The target is a response regulator transcription factor from Bacillota, possibly a single domain of it.

Target sequence: MINILIVEDEKNISELIKINLTDSGYHCICAYDGGAAAEMIDSGSFDLILLDIMLPVINGYELLEYIRPRDIPVICITARAGVEDRVKGLKLGADDYLVKPFEIVELLARVESVLRRNKKSDRFHEIADPRIN

Starting binder sequence: SEEALRRLLRRLRRVYKRFAGAQREVFIERYGLDEEGLREYLRKIKRNFIKAWSKTYGISEEALEEAFN

Predicted starting complex, target first:
């Protein structure tokens, strides 16, 4: 089971992401602020973190720096991301970047792509050749 | 319960200290040994966590401040 942490202070956006990722077979936990996120990151085990950089109070970049030594893939999500902000997030260890407003199909594709790249999964033994399956 | 509160406060303090430690390392790497600047930055980090957790758990900021000395 793939476990995803969604860090987003706008509850309607957080729940929209959660519903769609759950429908795709992921297990999702929501943190609505940086304090809750820090707690969950400290105690939990996640395969991917979706992080809104524009969190109030506790800086999303500080969270990204806190996540970095744990080797968990991160997709940053934000309402406004100039080239400078995207470069900064990627240099701090983000695996991808998604700008609000976004299409759900794009979110799902980026989640799948990041998980594939970082998982190097051994689960695919029964499908030895995509042409056959 | 009083025991549950004490366990919660210990966990929050541990999370805060680990988070602050990461920021200390980044600050020193980026700005060097500016002890006054570092102290002020870490004080800001502490205040931010106290504010966030006070809202989340309904614990007074004063109680959180005391738990984190």
């Amino acid at each position: 089971m793939i476990n995803i942490l969604i860090v987003e202070d706008e509850k309607n956006i957080s729940e929209l992401i959660k519903i769609n990722l759950t429908d795709s077979g992921y297990h999702c936990i929501c943190a609505y602020d940086g304090g809750a996120a820090a707690e969950m990151i400290d105690s939990g085990s996640f395969d991917l973190i979706l992080l809104d950089i524009m969190l109030p109070v506790i800086n999303g970049y500080e969270l990204l720096e806190y996540i970095r030594p744990r080797d968990i893939p991160v997709i940053c999500i934000t309402a406004r991301a100039g080239v400078e902000d995207r470069v900064k997030g990627l240099k701090l260890g983000a695996d991808d970047y998604l700008v609000k407003p976004f299409e759900i199909v794009e979110l799902l594709a980026r989640v799948e792509s990041v998980l594939r790249r970082n998982k190097k999964s051994d689960r695919f033994h029964e499908i030895a050749d995509p042409r056959i399956n | 319960s009083e025991e549950a509160l004490r366990r919660l406060l210990r966990r929050l303090r541990r999370v805060y200290k680990r988070f602050a430690g990461a920021q200390r390392e980044v600050f020193i790497e980026r700005y060097g040994l500016d002890e006054e600047g570092l102290r002020e930055y870490l004080r800001k980090i502490k205040r931010n966590f106290i504010k966030a957790w006070s809202k989340t758990y309904g614990i007074s900021e004063e109680a959180l401040e005391e738990a984190f000395n």

All structures and outcomes here are predictions, with no measurements behind them.

The first trial is Val26Lys, in the minibinder's first helix, where valine rests against the target's Glu65. Introducing it sharply decreases predicted affinity. Despite its opposite charge, the lysine hardly reaches Glu65, and the binder's Trp53 and Tyr57 lose their hydrogen bonds to the target's Glu39, suggesting a wider shift in fit.

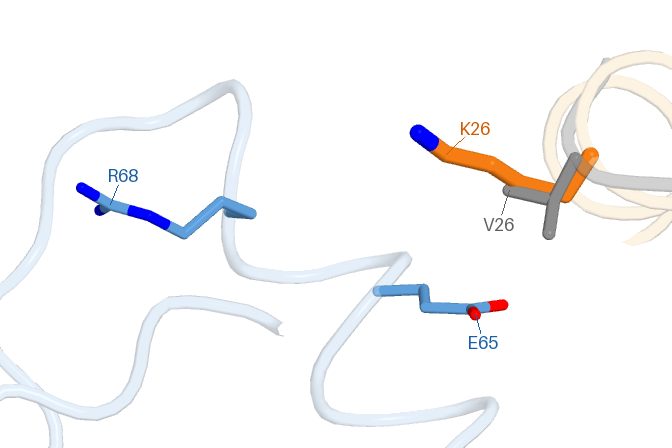
Val26Lys near the target's Glu65 and Arg68, with the old side chain gray, the new one orange and target residues blue. These views use one predicted model apiece and draw its polar contacts as dashes; the description keeps to bonds found in a majority of the models.

Tyr57Lys, in the second helix, replaces a tyrosine that lies against the target's Glu39 and hydrogen-bonds to it. With this replacement, the binder is expected to bind less tightly. Lysine forms a salt bridge to Glu39, which apparently cannot make up for the ring's packing and hydrogen bond.

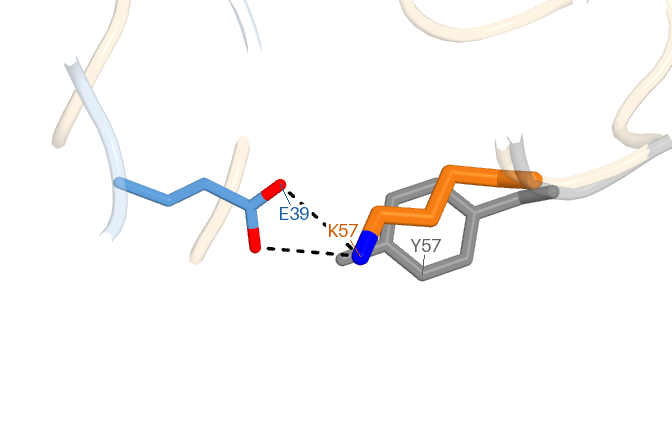
Tyr57Lys beside the target's Glu39.

Phe49Ile changes a second-helix residue seated on the target's Gly35, Ala38 and Ile58. In this variant, predicted recognition of the target is far poorer. No reliable binding arrangement emerges, perhaps because isoleucine cannot cover the shallow patch as a flat ring does.

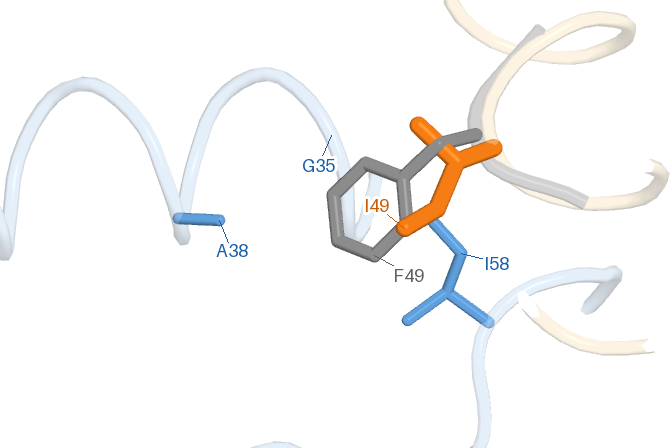
Phe49Ile overlaid on the parent's pose, with the target's Gly35, Ala38 and Ile58.

Arg11His replaces a first-helix arginine salt-bridged to the target's Glu39. The mutant is predicted to bind much less avidly than the parent sequence, the best design so far. Histidine still touches and hydrogen-bonds to Glu39, but it is shorter and mostly neutral, so losing the charge pair is the likely cost.

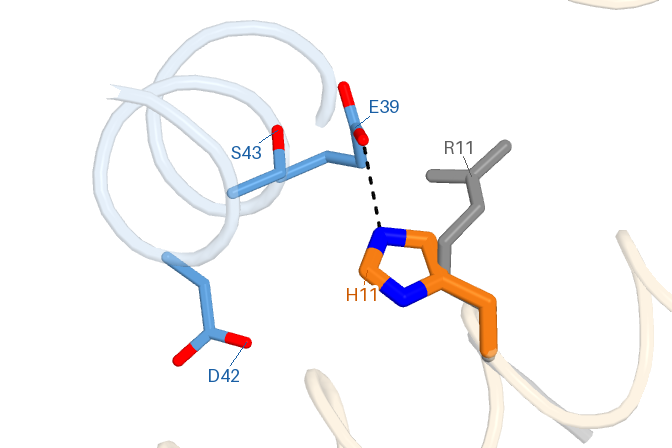
Arg11His with the target's Glu39, Asp42 and Ser43.

Gln23Met alters a first-helix glutamine that contacts the target's Glu62 and hydrogen-bonds to its backbone. Introducing it increases predicted affinity. Methionine gives up that bond but lies across Glu62, Glu65 and Tyr66, and this broader packing probably outweighs the loss. The variant becomes the parent sequence.

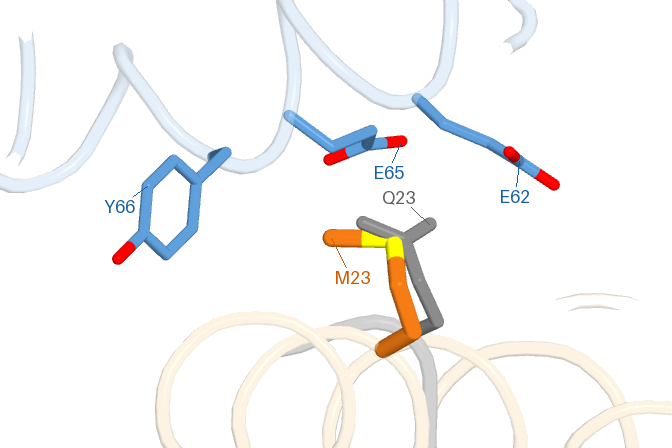
Gln23Met among the target's Glu62, Glu65 and Tyr66.

The next trial is Arg30Lys+Asn48Ser+Ala52Gly. Arg30 pairs with the target's Glu65, Asn48 hydrogen-bonds to the backbone of its Val57, and Ala52 grazes its Val57 and Ile58. With these replacements, the binder is expected to bind far less tightly. Lysine keeps the salt bridge, but serine loses the hydrogen bond and glycine may loosen the helix; their effects cannot be separated.

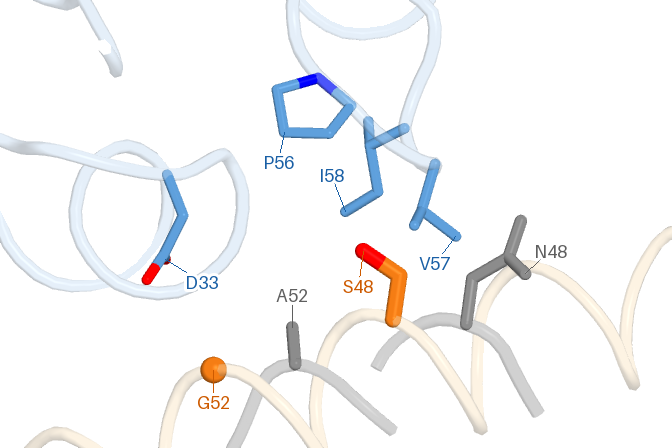
Asn48Ser+Ala52Gly near the target's Asp33, Val57 and Ile58.

Arg11Lys revisits the arginine paired with the target's Glu39. In this variant, predicted recognition is essentially intact. Lysine preserves the salt bridge that histidine lost, suggesting that a long, positive side chain is what matters. The parent sequence keeps arginine.

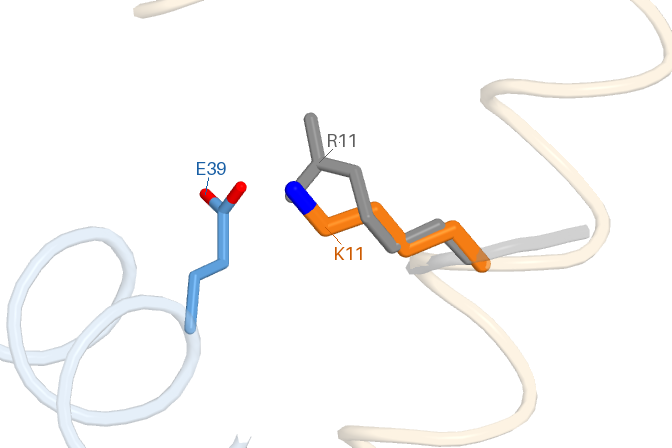
Arg11Lys beside the target's Glu39.

In Arg18Met+Ala52Thr+Thr56Ile, Arg18 starts out salt-bridged to the target's Asp42, Ala52 skims its Val57 and Ile58, and Thr56 hydrogen-bonds to its Asp33. The mutant is predicted to bind much less avidly than the parent sequence. Thr52 gains packing on Asp33 and Ile58, but the salt bridge and hydrogen bond both disappear, and either loss could contribute.

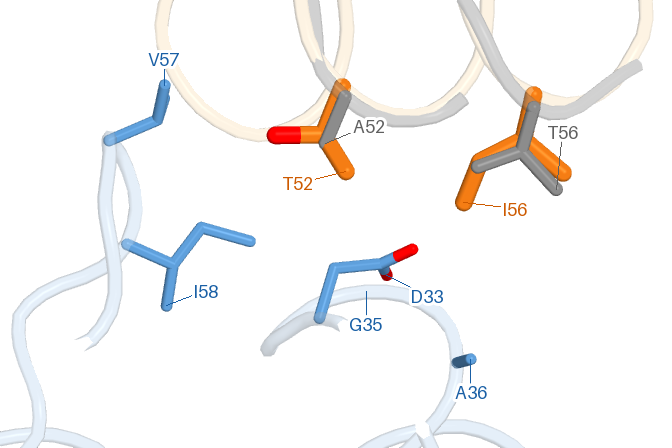
Ala52Thr+Thr56Ile near the target's Asp33, Val57 and Ile58.

Lys51Met+Ala52Leu+Thr56Asn changes the second helix, where Lys51 leans on the target's Val57, Ala52 only brushes its Val57 and Ile58, and Thr56 hydrogen-bonds to its Asp33. Introducing these replacements increases predicted affinity. Met51 stays on Val57, Asn56 keeps the hydrogen bond, and Leu52 settles against Asp33, Val57 and Ile58. Fuller coverage of this loop surface plausibly helps, though no single replacement can be credited. All three join the parent sequence.

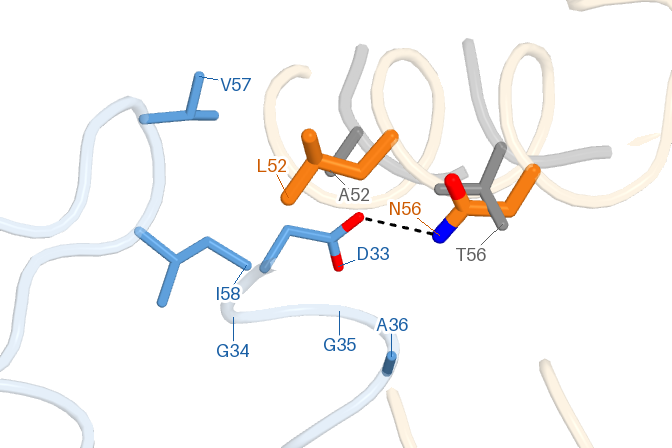
Ala52Leu+Thr56Asn with the target's Asp33, Val57 and Ile58.

Glu29Gln+Leu52Ile+Tyr57Phe alters a glutamate at the fringe of the target's Arg68, the leucine on its Asp33, Val57 and Ile58, and the tyrosine bonded to its Glu39. With these replacements, the binder is expected to bind far less tightly. Gln29 and Phe57 make no lasting contact, Ile52 misses Asp33, and the binder's Leu12 and Trp53 let go of Glu39. Removing tyrosine's hydroxyl may unsettle that cluster, but this trial does not isolate it.

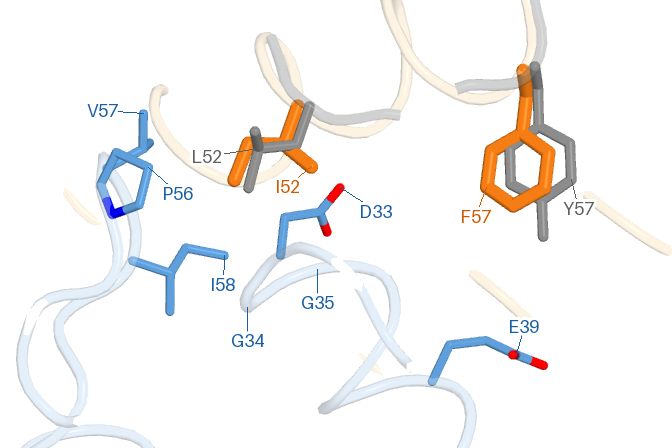
Leu52Ile+Tyr57Phe with the target's Asp33, Glu39, Val57 and Ile58.

In Phe19Met+Glu29Ala+Phe49Leu, first-helix Phe19 initially covers the target's Ile58, Glu62 and Tyr66, Glu29 grazes its Arg68, and Phe49 covers its Gly35, Ala38 and Ile58. Predicted recognition in this variant is far poorer. Met19 retains only Tyr66, Leu49 only Ile58, and Ala29 has no stable partner. Thinner packing without the rings is a likely cause.

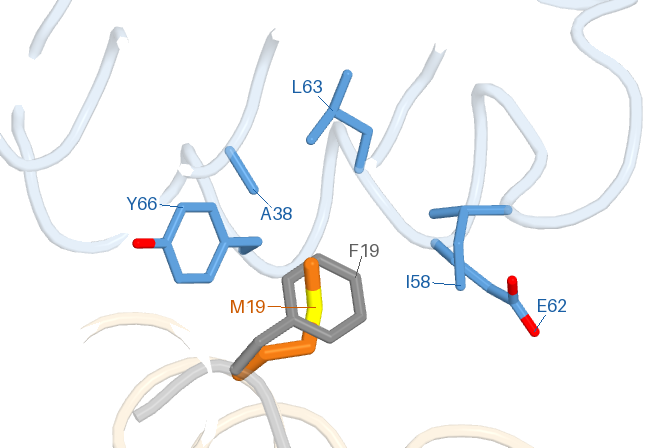
Phe19Met among the target's Ile58, Glu62 and Tyr66.

Arg30Pro+Ile45Tyr+Trp53His replaces the arginine paired with the target's Glu65, an isoleucine just brushing its Glu62, and a tryptophan that both contacts and hydrogen-bonds to its Gly35 and Glu39. The mutant is predicted to bind much less avidly than the parent sequence. Its placement is too uncertain for contacts to explain why, though proline could disrupt the first helix and histidine offers less surface than tryptophan.

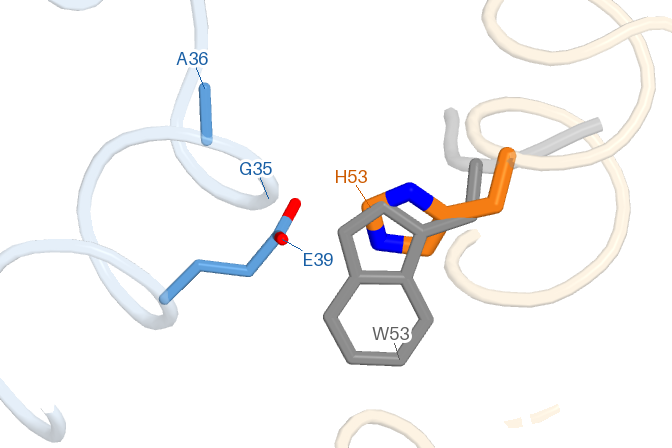
Trp53His overlaid on the parent's pose, with the target's Gly35, Ala36 and Glu39.

Arg11Tyr+Phe19Leu+Met51Leu changes the arginine paired with the target's Glu39, the ring on its Ile58, Glu62 and Tyr66, and the methionine on its Val57. Introducing these replacements greatly decreases predicted affinity. No dependable pose results, and losing either the charge or the Phe19 ring could be responsible.

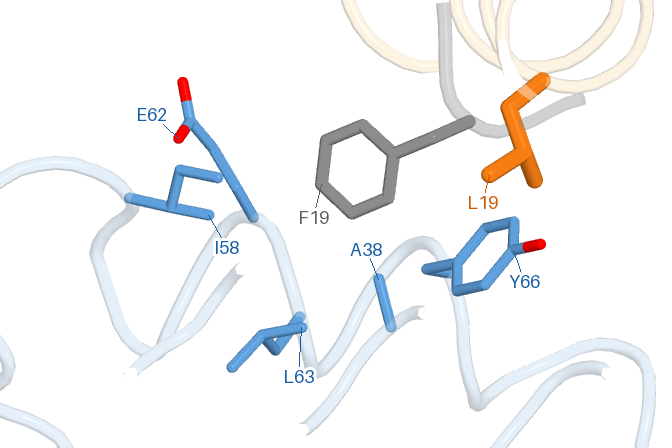
Phe19Leu overlaid on the parent's pose, with the target's Ile58, Glu62 and Tyr66.

Val15Ala shortens a first-helix residue nestled against the target's Ala38, Glu39 and Asp42. With it, the binder is expected to bind less tightly. Alanine reaches only Asp42, and the binder's Trp53 loses its hydrogen bond to Glu39. Valine's bulk seems to support the neighboring contacts.

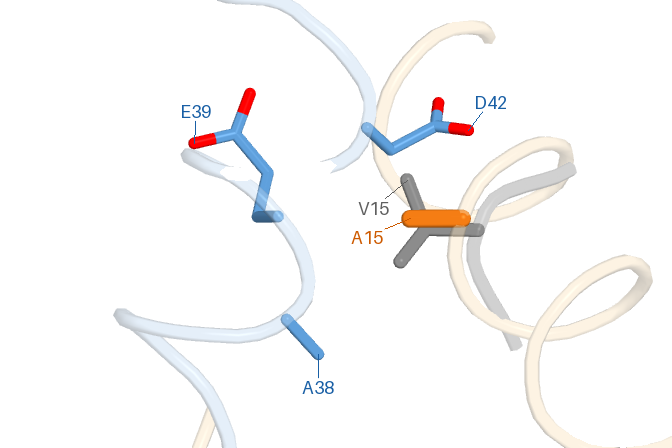
Val15Ala with the target's Ala38, Glu39 and Asp42.

Asn56Ile replaces the asparagine hydrogen-bonded to the target's Asp33. In this variant, predicted recognition is far poorer. Isoleucine only skims Asp33 and Ala36. Threonine and asparagine both make the hydrogen bond, so this position appears to need a polar donor.

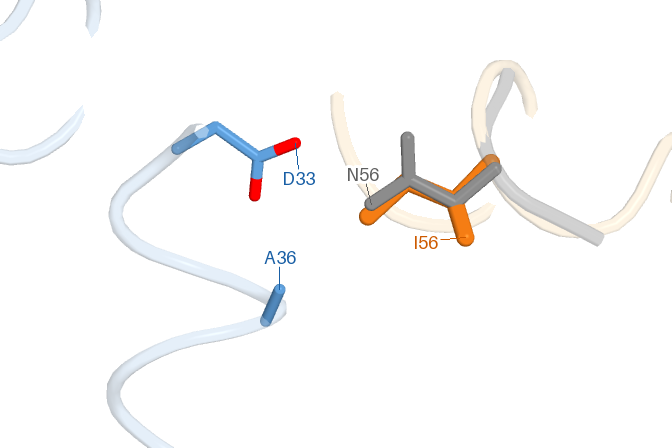
Asn56Ile near the target's Asp33 and Ala36.

Phe19Leu, now alone, changes the ring resting on the target's Ile58, Glu62 and Tyr66. The mutant is predicted to bind much less avidly than the parent sequence. It finds no convincing pose, suggesting that hydrophobicity cannot substitute for the ring's size and shape. This replacement could by itself account for the result of Arg11Tyr+Phe19Leu+Met51Leu.

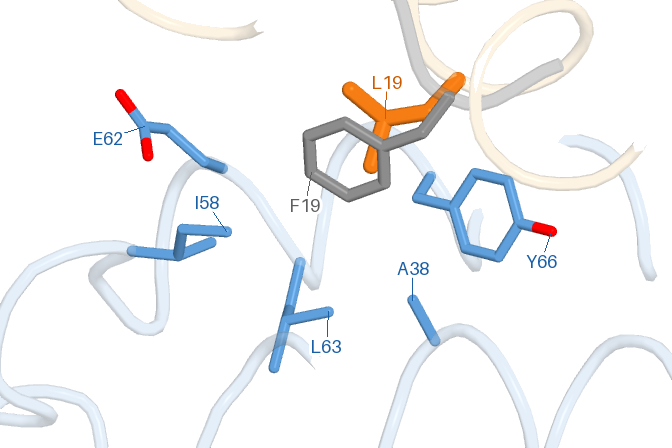
Phe19Leu laid onto the parent's pose, with the target's Ala38, Ile58, Glu62, Leu63 and Tyr66.

Met23Gln restores the original residue where methionine spans the target's Glu62, Glu65 and Tyr66. Introducing it decreases predicted affinity. Glutamine regains its hydrogen bond to the Glu62 backbone but loses Glu65 and Tyr66, again suggesting that broad packing is worth more here.

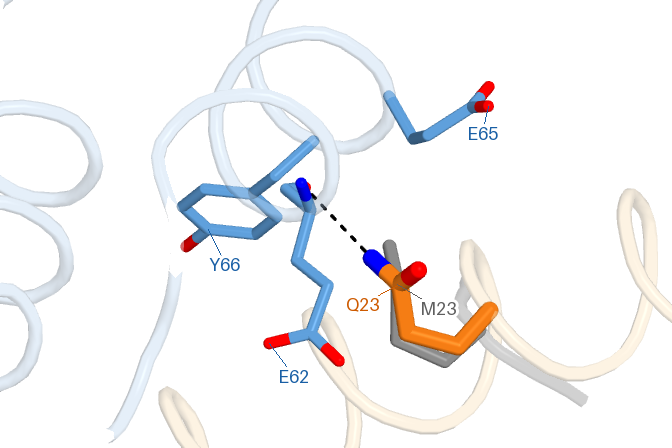
Met23Gln among the target's Glu62, Glu65 and Tyr66.

Phe49Gly removes the side chain covering the target's Gly35, Ala38 and Ile58. With it, the binder is expected to bind far less tightly. As with isoleucine, no trustworthy arrangement appears. Glycine presumably leaves the patch bare and may also weaken the helix.

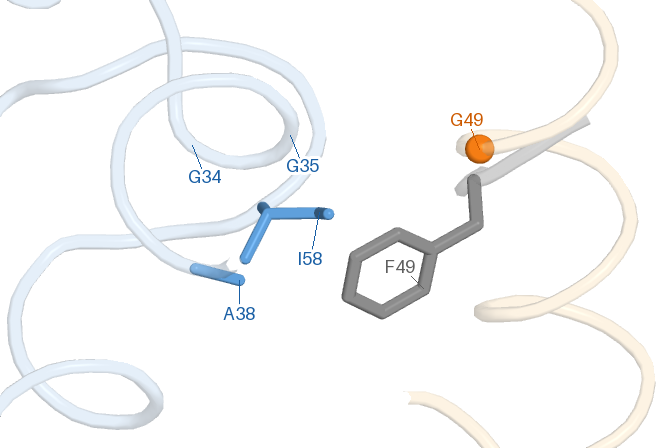
Phe49Gly overlaid on the parent's pose, with the target's Gly34, Gly35, Ala38 and Ile58.

The best design overall carries Gln23Met+Lys51Met+Ala52Leu+Thr56Asn. It has a confidently modelled interface and is predicted to bind far better than the starting binder.

Final binder sequence: SEEALRRLLRRLRRVYKRFAGAMREVFIERYGLDEEGLREYLRKIKRNFIMLWSKNYGISEEALEEAFN

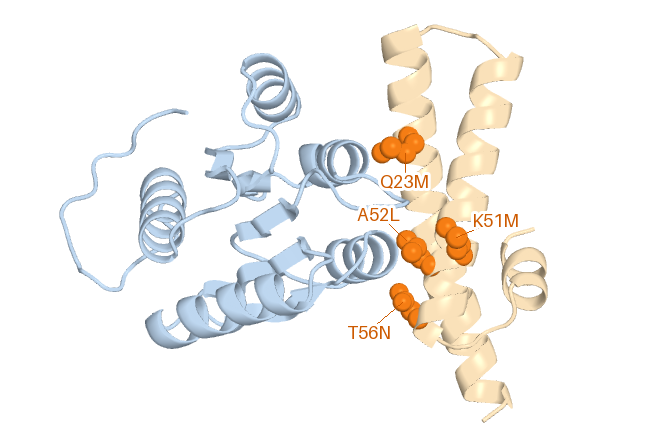
The whole final complex, with the target pale blue, the binder pale orange and side chains that differ from the start as orange spheres.

Against this target, the predictions favor aromatic rings at binder positions 19 and 49, covering the surface around the target's Ile58. They also favor valine over alanine at 15, valine over lysine at 26, and methionine at 23 across the target's Glu62, Glu65 and Tyr66. Met51 and Leu52 appear to suit the target's Val57 and Ile58, though they were introduced only together with Asn56.

The target's acidic residues call for specific partners. Its Glu39 is best served by arginine or lysine at binder position 11 and tyrosine at 57, and its Asp33 by a hydrogen-bond donor at 56. The binder's Arg18, Arg30, Asn48 and Trp53 also make polar contacts that seem worth keeping, although none was changed alone. The predictions argue against trading the rings for aliphatic side chains, putting isoleucine at 56, or adding lysine merely because a glutamate is nearby.